The target was adenosylmethionine decarboxylase from Neisseriaceae: MQPENHGLLDLYGCDVESLKDEGRLKNWLSEAAEAAGATILGSHFHTFGGEGGVTGVLLLAESHISIHTWPEHGFAAVDAFICGSSELETVRQILQTALQATNSEWTVYRRGSRWD

The starting antibody Fv, with heavy (H:) and light (L:) chains each numbered sequentially, was: VH: QVQLVQSGAEVKKPGASVKVSCKASGYTFTSYLIHWVRQAPGQGLEWMGYIFAVIGFTKYAQNFQDRVTMTRDTSISTAYMELSRLRSDDTAVYYCARRSDDYRVSPFAYWGQGTTVTVSS VL: DIVMSQSPSSLSASVGDRVTITCKSSQSLLYPRGRYNRLAWYQQKPGKSPKLLIYWANTRASGVPDRFSGSGSGTDFTLTISSLQPEDFATYYCQQRGLTLTFGQGTKLEIK

Predicted structure:
Amino acid sequence: MQPENHGLLDLYGCDVESLKDEGRLKNWLSEAAEAAGATILGSHFHTFGGEGGVTGVLLLAESHISIHTWPEHGFAAVDAFICGSSELETVRQILQTALQATNSEWTVYRRGSRWD
Amino acid sequence: QVQLVQSGAEVKKPGASVKVSCKASGYTFTSYLIHWVRQAPGQGLEWMGYIFAVIGFTKYAQNFQDRVTMTRDTSISTAYMELSRLRSDDTAVYYCARRSDDYRVSPFAYWGQGTTVTVSS
Amino acid sequence: DIVMSQSPSSLSASVGDRVTITCKSSQSLLYPRGRYNRLAWYQQKPGKSPKLLIYWANTRASGVPDRFSGSGSGTDFTLTISSLQPEDFATYYCQQRGLTLTFGQGTKLEIK
């Protein structure tokens, strides 16, 4: 049994208009999940209105991907909880590049290492 | 409404290259992958790869990896597929396609009209 | 890439027949933690784009008649048409939805 990997991705200097756009962010998370070979079960996204950000989650059979944006800071907090390190890296690369982040922080935690 | 309009038919000789275009309208081009699929006469569908329009990130099917290049121009909402070192068995209809708005269901909901490429000596 | 193999390549049948088409994958399409098979079935008529019939191996898409059903898991999958109608004569494809996307070679269903 392979434990799941949970990546925390902090994206700085992001494209502000994208950080306010719920539809675009939902589509990008969905396409990233598809590229990683994940099975999408559903999603829930909320736009805070005006110049506010977006918060959302994409539910996967494998786990999930979530995002919360702060357009006023050019910042997005992403977490991706996916089985497989190469699949996780695919999600990271796609979202980091699509949002045009100028700087990022990436931390990966192994989950479930003791469940046997 | 979502439309994908492809470039016209091409006739090529073996060894040449072909570049097919796919112009998108009716949606935000940069929000989606564009897939390329071909179908040889009397044969099945063969997925070639995709490009993520916003960033140009590509994934190619193993069989095409050394001969295909997918690009796009976001200023005109157009994706391109170029296949090099053409052989007679590359004769096919080439399609671009985009996924369904219901992301759980189908990656191939909207299709271009197809571009016939004929490779003959 | 995952190889998808369909059989038969062609099939002749009469209206009212029960037909079965099989699809085998070179790797399991059942995602870890065992819940969903990433397999779809499509119908394609000449000159038309493919139409989705079944997703997740066994779930009918909206508007697809009850006579179409999908079954199987892992590497072996089956599309069944329980009572063939005149409009069902077409080519059928299975398709996997992993890191790459691969179609089977197709099964042409012809009127006998």

Every structure and every change in binding here was predicted, not measured.

## Mutant 1: L:G98N

L:Gly98, in CDR-L3, only grazed the target's Glu34 and Gly37. In predicted binding, L:G98N versus the starting design went to the starting design, which remained the current lead. Asparagine brushed Gly37 alone, so it probably cost the loop some of glycine's backbone freedom for nothing in return.

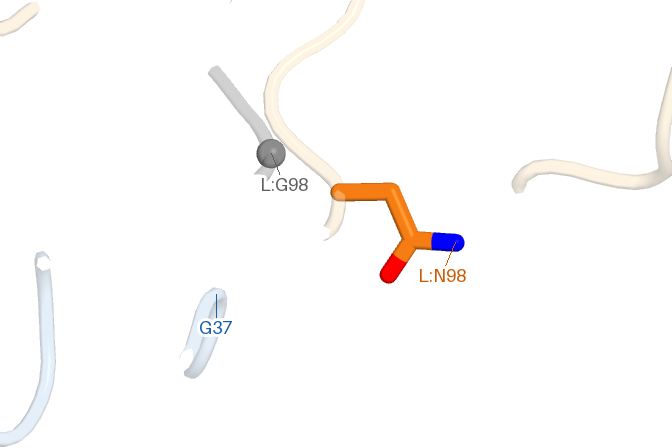
L:G98N near target Gly37, with the old side chain in gray, the new in orange and target residues in blue. The close-ups each come from a single predicted structure, whose polar contacts are dashed; the text goes by what most predictions agree on, which may be fewer bonds.

## Mutant 2: L:R38K

L:Arg38, in CDR-L1, hydrogen-bonded to target Thr39 and the Gly37 backbone. L:R38K was expected to weaken the complex. Lysine kept only the Gly37 bond, perhaps because one amine could not bridge both partners. Heavy-chain contacts shifted too, with gains at target Glu34 and Ala35 and losses at Asn27 and Trp28.

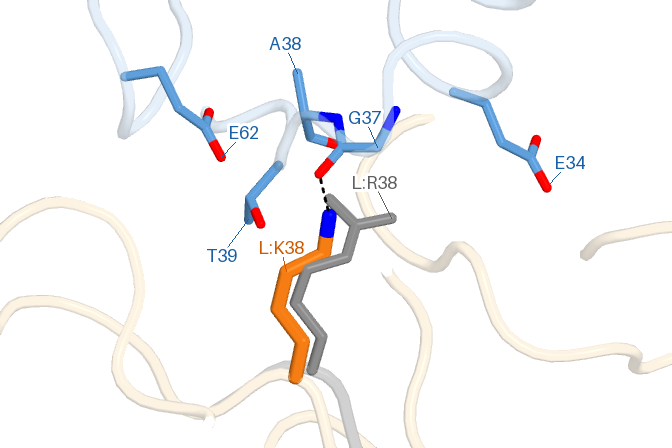
L:R38K beside target Gly37 and Thr39.

## Mutant 3: L:R97N

L:Arg97, in CDR-L3, formed a salt bridge with Glu34 on a target helix. The L:R97N mutation compromised predicted affinity. No reliable bound structure emerged, so losing the charge pair was only a plausible explanation.

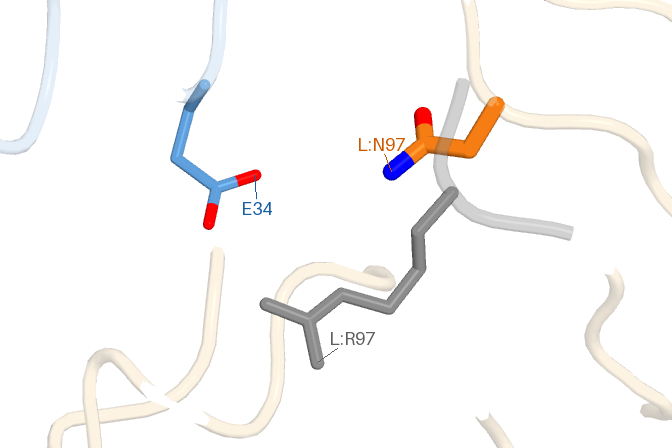
L:R97N with target Glu34.

## Mutant 4: L:G98A

Back at L:Gly98, which skimmed target Glu34 and Gly37, came alanine. Grafting L:G98A onto the current lead greatly loosened its modelled grip, and the antibody could not be placed with confidence. Size alone hardly explained it, since the larger asparagine had cost less. The loop may have needed a backbone shape easy for glycine, tolerable for asparagine and strained for alanine.

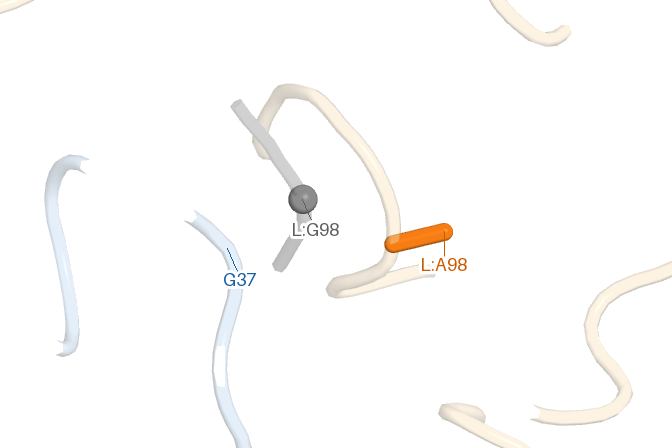
L:G98A near target Gly37.

## Mutant 5: H:F57Y

H:Phe57, in CDR-H2, rested against target Gln93. H:F57Y versus the current lead was a tie in computed binding, so phenylalanine stayed. Tyrosine just reached target Thr90, while H:Arg99 gained a salt bridge to target Glu34. The loss and gain may have cancelled.

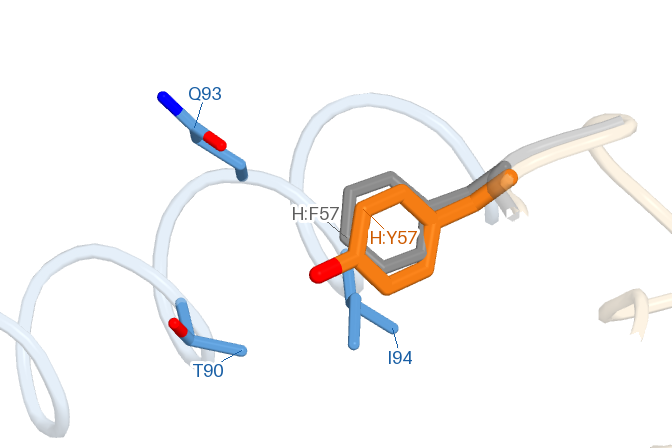
H:F57Y among target Thr90, Gln93 and Ile94.

## Mutant 6: H:R99K

H:Arg99, in CDR-H3, hydrogen-bonded to target Asn27 and lay against Glu31 in a salt bridge. H:R99K was expected to leave the complex about as stable, and was not kept. Lysine paired with target Glu34 instead, and H:Tyr32 let go of Asn27, among other shifts. With two glutamates a helical turn apart, a positive charge could apparently use either.

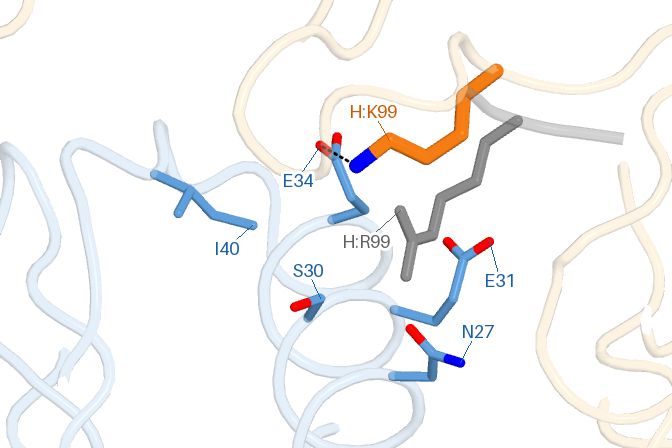
H:R99K facing target Asn27, Glu31 and Glu34.

## Mutant 7: H:R104L

H:Arg104, also in CDR-H3, leaned on Leu41 in a target strand. The H:R104L mutation lowered predicted affinity. Yet leucine touched both Ile40 and Leu41, and new hydrogen bonds to target Glu34 appeared elsewhere. The contacts did not explain this loss.

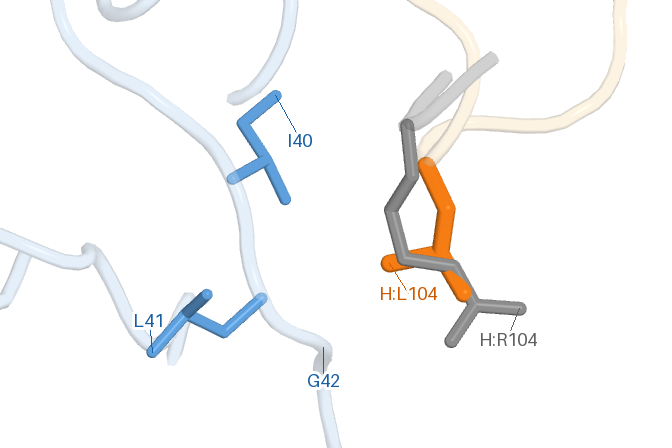
H:R104L beside target Ile40, Leu41 and Gly42.

## Mutant 8: H:Y103P

Next door, H:Tyr103 lay across target Lys26, Ser30 and Ile40 and hydrogen-bonded to Ser43. Grafting on H:Y103P improved the modelled grip, and this mutant became the current lead. Proline kept only the packing against Ser30 and Ile40. How could fewer contacts do better? Proline's ring restricts the backbone, and may have held CDR-H3 in a suitable shape.

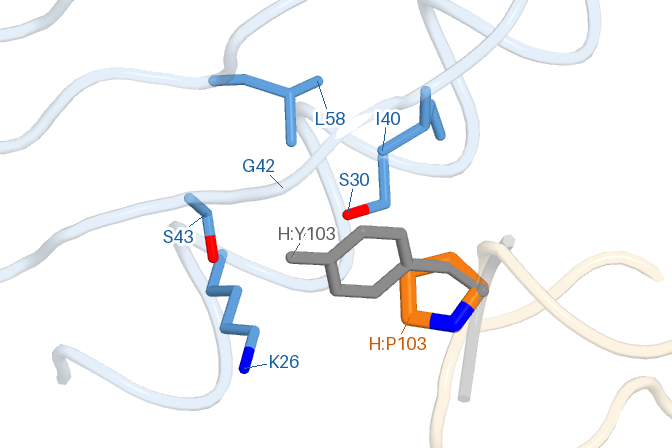
H:Y103P among target Lys26, Ser30, Ile40 and Ser43.

## Mutant 9: H:R104I

With proline beside it, H:Arg104 touched both Ile40 and Leu41 of the target. For H:R104I versus the current lead, the predicted binding advantage lay with the lead. Isoleucine kept both contacts and added Gly42. Two hydrophobic replacements had now touched more and fared worse, hinting that arginine's charge or flexibility mattered.

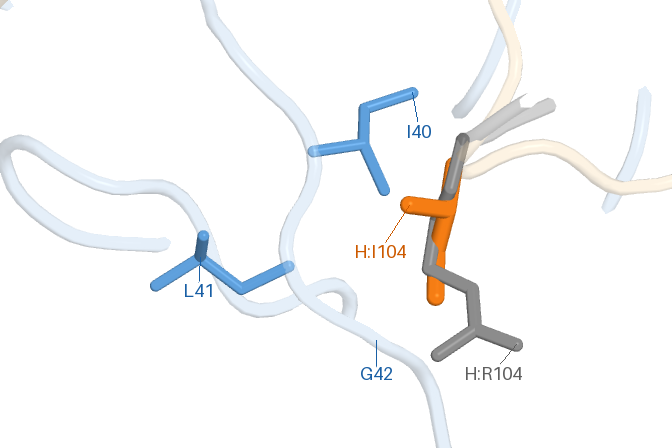
H:R104I beside target Ile40, Leu41 and Gly42.

## Mutant 10: H:P103S

H:Pro103 sat against target Ser30 and Ile40. H:P103S was expected to weaken the complex, so proline stayed. Serine retained only Ile40, although L:Tyr36 picked up target Thr39. Being smaller than tyrosine was apparently not enough without proline's rigid, nonpolar ring.

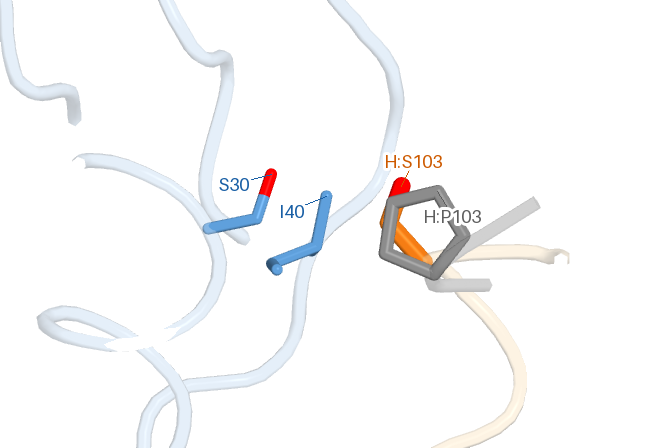
H:P103S with target Ser30 and Ile40.

## Mutant 11: H:F52Y

H:Phe52, in CDR-H2, nestled among the target's helical residues Trp28, Glu31 and Ile94. The H:F52Y mutation severely compromised predicted affinity. There was no trustworthy pose to inspect, but tyrosine adds only a hydroxyl, which may have found neither room nor a hydrogen-bond partner.

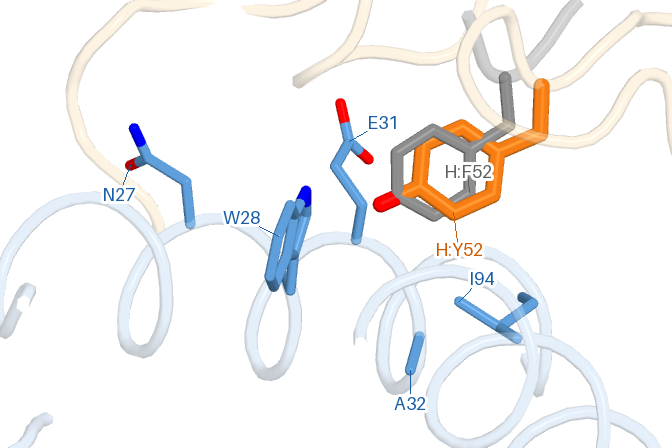
H:F52Y among target Trp28, Glu31 and Ile94.

## Mutant 12: L:Y31D

In the current lead, L:Tyr31 of CDR-L1 made only glancing contact with target Thr39. Grafting on L:Y31D greatly tightened the modelled grip, and the mutation was carried forward. Aspartate settled against target Ala61, and neighboring L:Pro32 reached target Cys83. No new salt bridge appeared, so the shorter side chain may simply have let the loops fit closer.

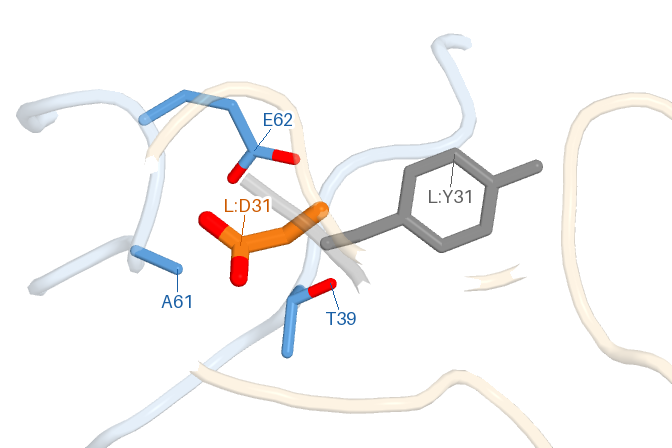
L:Y31D near target Thr39, Ala61 and Glu62.

## Mutant 13: H:S31D

H:Ser31, in CDR-H1, touched target Asn27. H:S31D versus the current lead gave the predicted binding advantage to the mutant, which took over. Aspartate packed against target Arg24 and Asn27, forming a salt bridge with the first and a hydrogen bond with the second. H:Thr30 also gained a hydrogen bond to Arg24. Engaging that positive charge likely drove the gain.

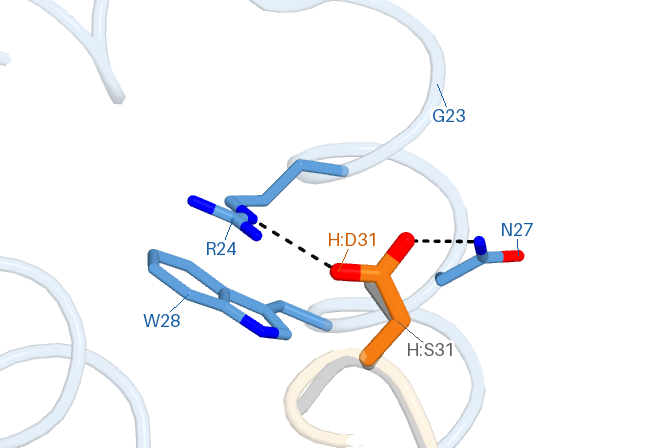
H:S31D facing target Arg24 and Asn27.

## Mutant 14: H:V54Y

H:Val54, in CDR-H2, fitted against target Trp28 and Ala98. H:V54Y was expected to weaken the complex sharply. Tyrosine kept both contacts and hydrogen-bonded to target Gln100, but H:Arg99 lost its bond to Asn27, and the light chain lost packing at target Ala61 and Cys83. The bulky ring may have tilted the whole antibody.

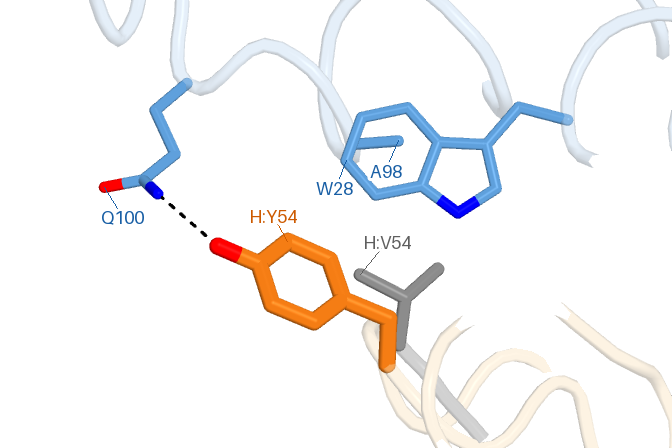
H:V54Y with target Trp28, Ala98 and Gln100.

## Mutant 15: L:R33Y

L:Arg33, in CDR-L1, touched target Met1, formed a salt bridge with Glu4 and hydrogen-bonded to the Glu62 backbone. The L:R33Y mutation left predicted affinity about the same, and arginine stayed. Tyrosine lay against all three and hydrogen-bonded to Glu4, which perhaps offset the lost charge pair.

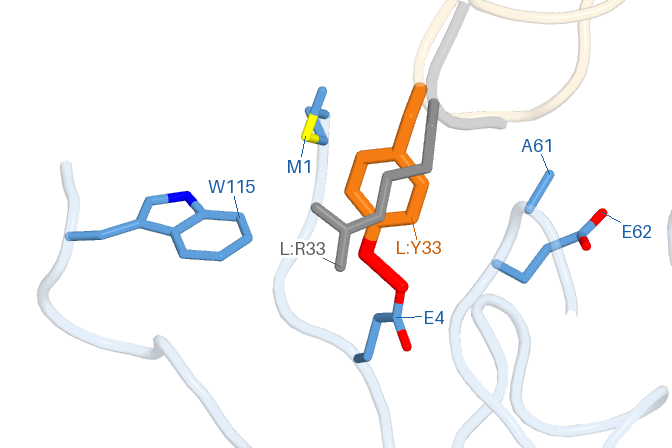
L:R33Y among target Met1, Glu4 and Glu62.

## What the predictions favored

The best design combined H:Y103P, L:Y31D and H:S31D, and was predicted to bind far better than the start: VH: QVQLVQSGAEVKKPGASVKVSCKASGYTFTDYLIHWVRQAPGQGLEWMGYIFAVIGFTKYAQNFQDRVTMTRDTSISTAYMELSRLRSDDTAVYYCARRSDDPRVSPFAYWGQGTTVTVSS VL: DIVMSQSPSSLSASVGDRVTITCKSSQSLLDPRGRYNRLAWYQQKPGKSPKLLIYWANTRASGVPDRFSGSGSGTDFTLTISSLQPEDFATYYCQQRGLTLTFGQGTKLEIK

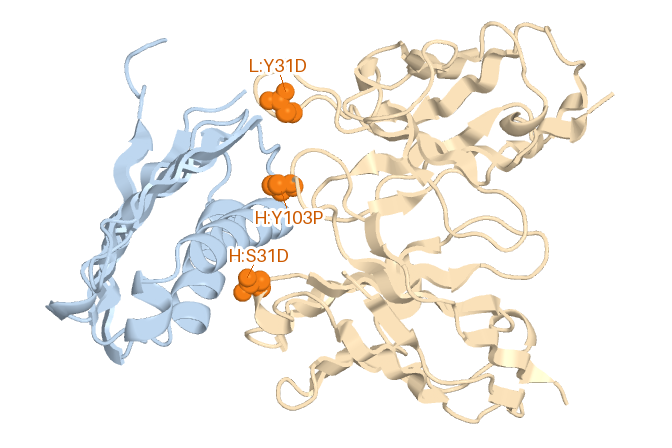
The final complex, with the target pale blue, the antibody pale orange and the side chains from H:Y103P, L:Y31D and H:S31D as orange spheres.

So what did this target want? Against its helical patch of Trp28, Ile94 and Ala98, the predictions favored closely fitting nonpolar side chains, H:Phe52 and H:Val54, with H:Ile55 packing alongside. Nearby they favored complementary charges: H:Asp31 for target Arg24, L:Arg97 for Glu34, and arginine or lysine at H:99 for Glu31 or Glu34. Along target Gly37 to Leu41, they preferred arginine at both L:38 and H:104. Loop shape seemed to matter too, with flexible L:Gly98, rigid H:Pro103 and short L:Asp31.

Tyrosine was tolerated at H:57 and L:33. The mutations most worth avoiding, by these predictions, added a hydroxyl at H:52, a bulky ring at H:54 or a methyl group at L:98. And as the hydrophobic replacements at H:104 showed, more contacts did not guarantee better predicted binding.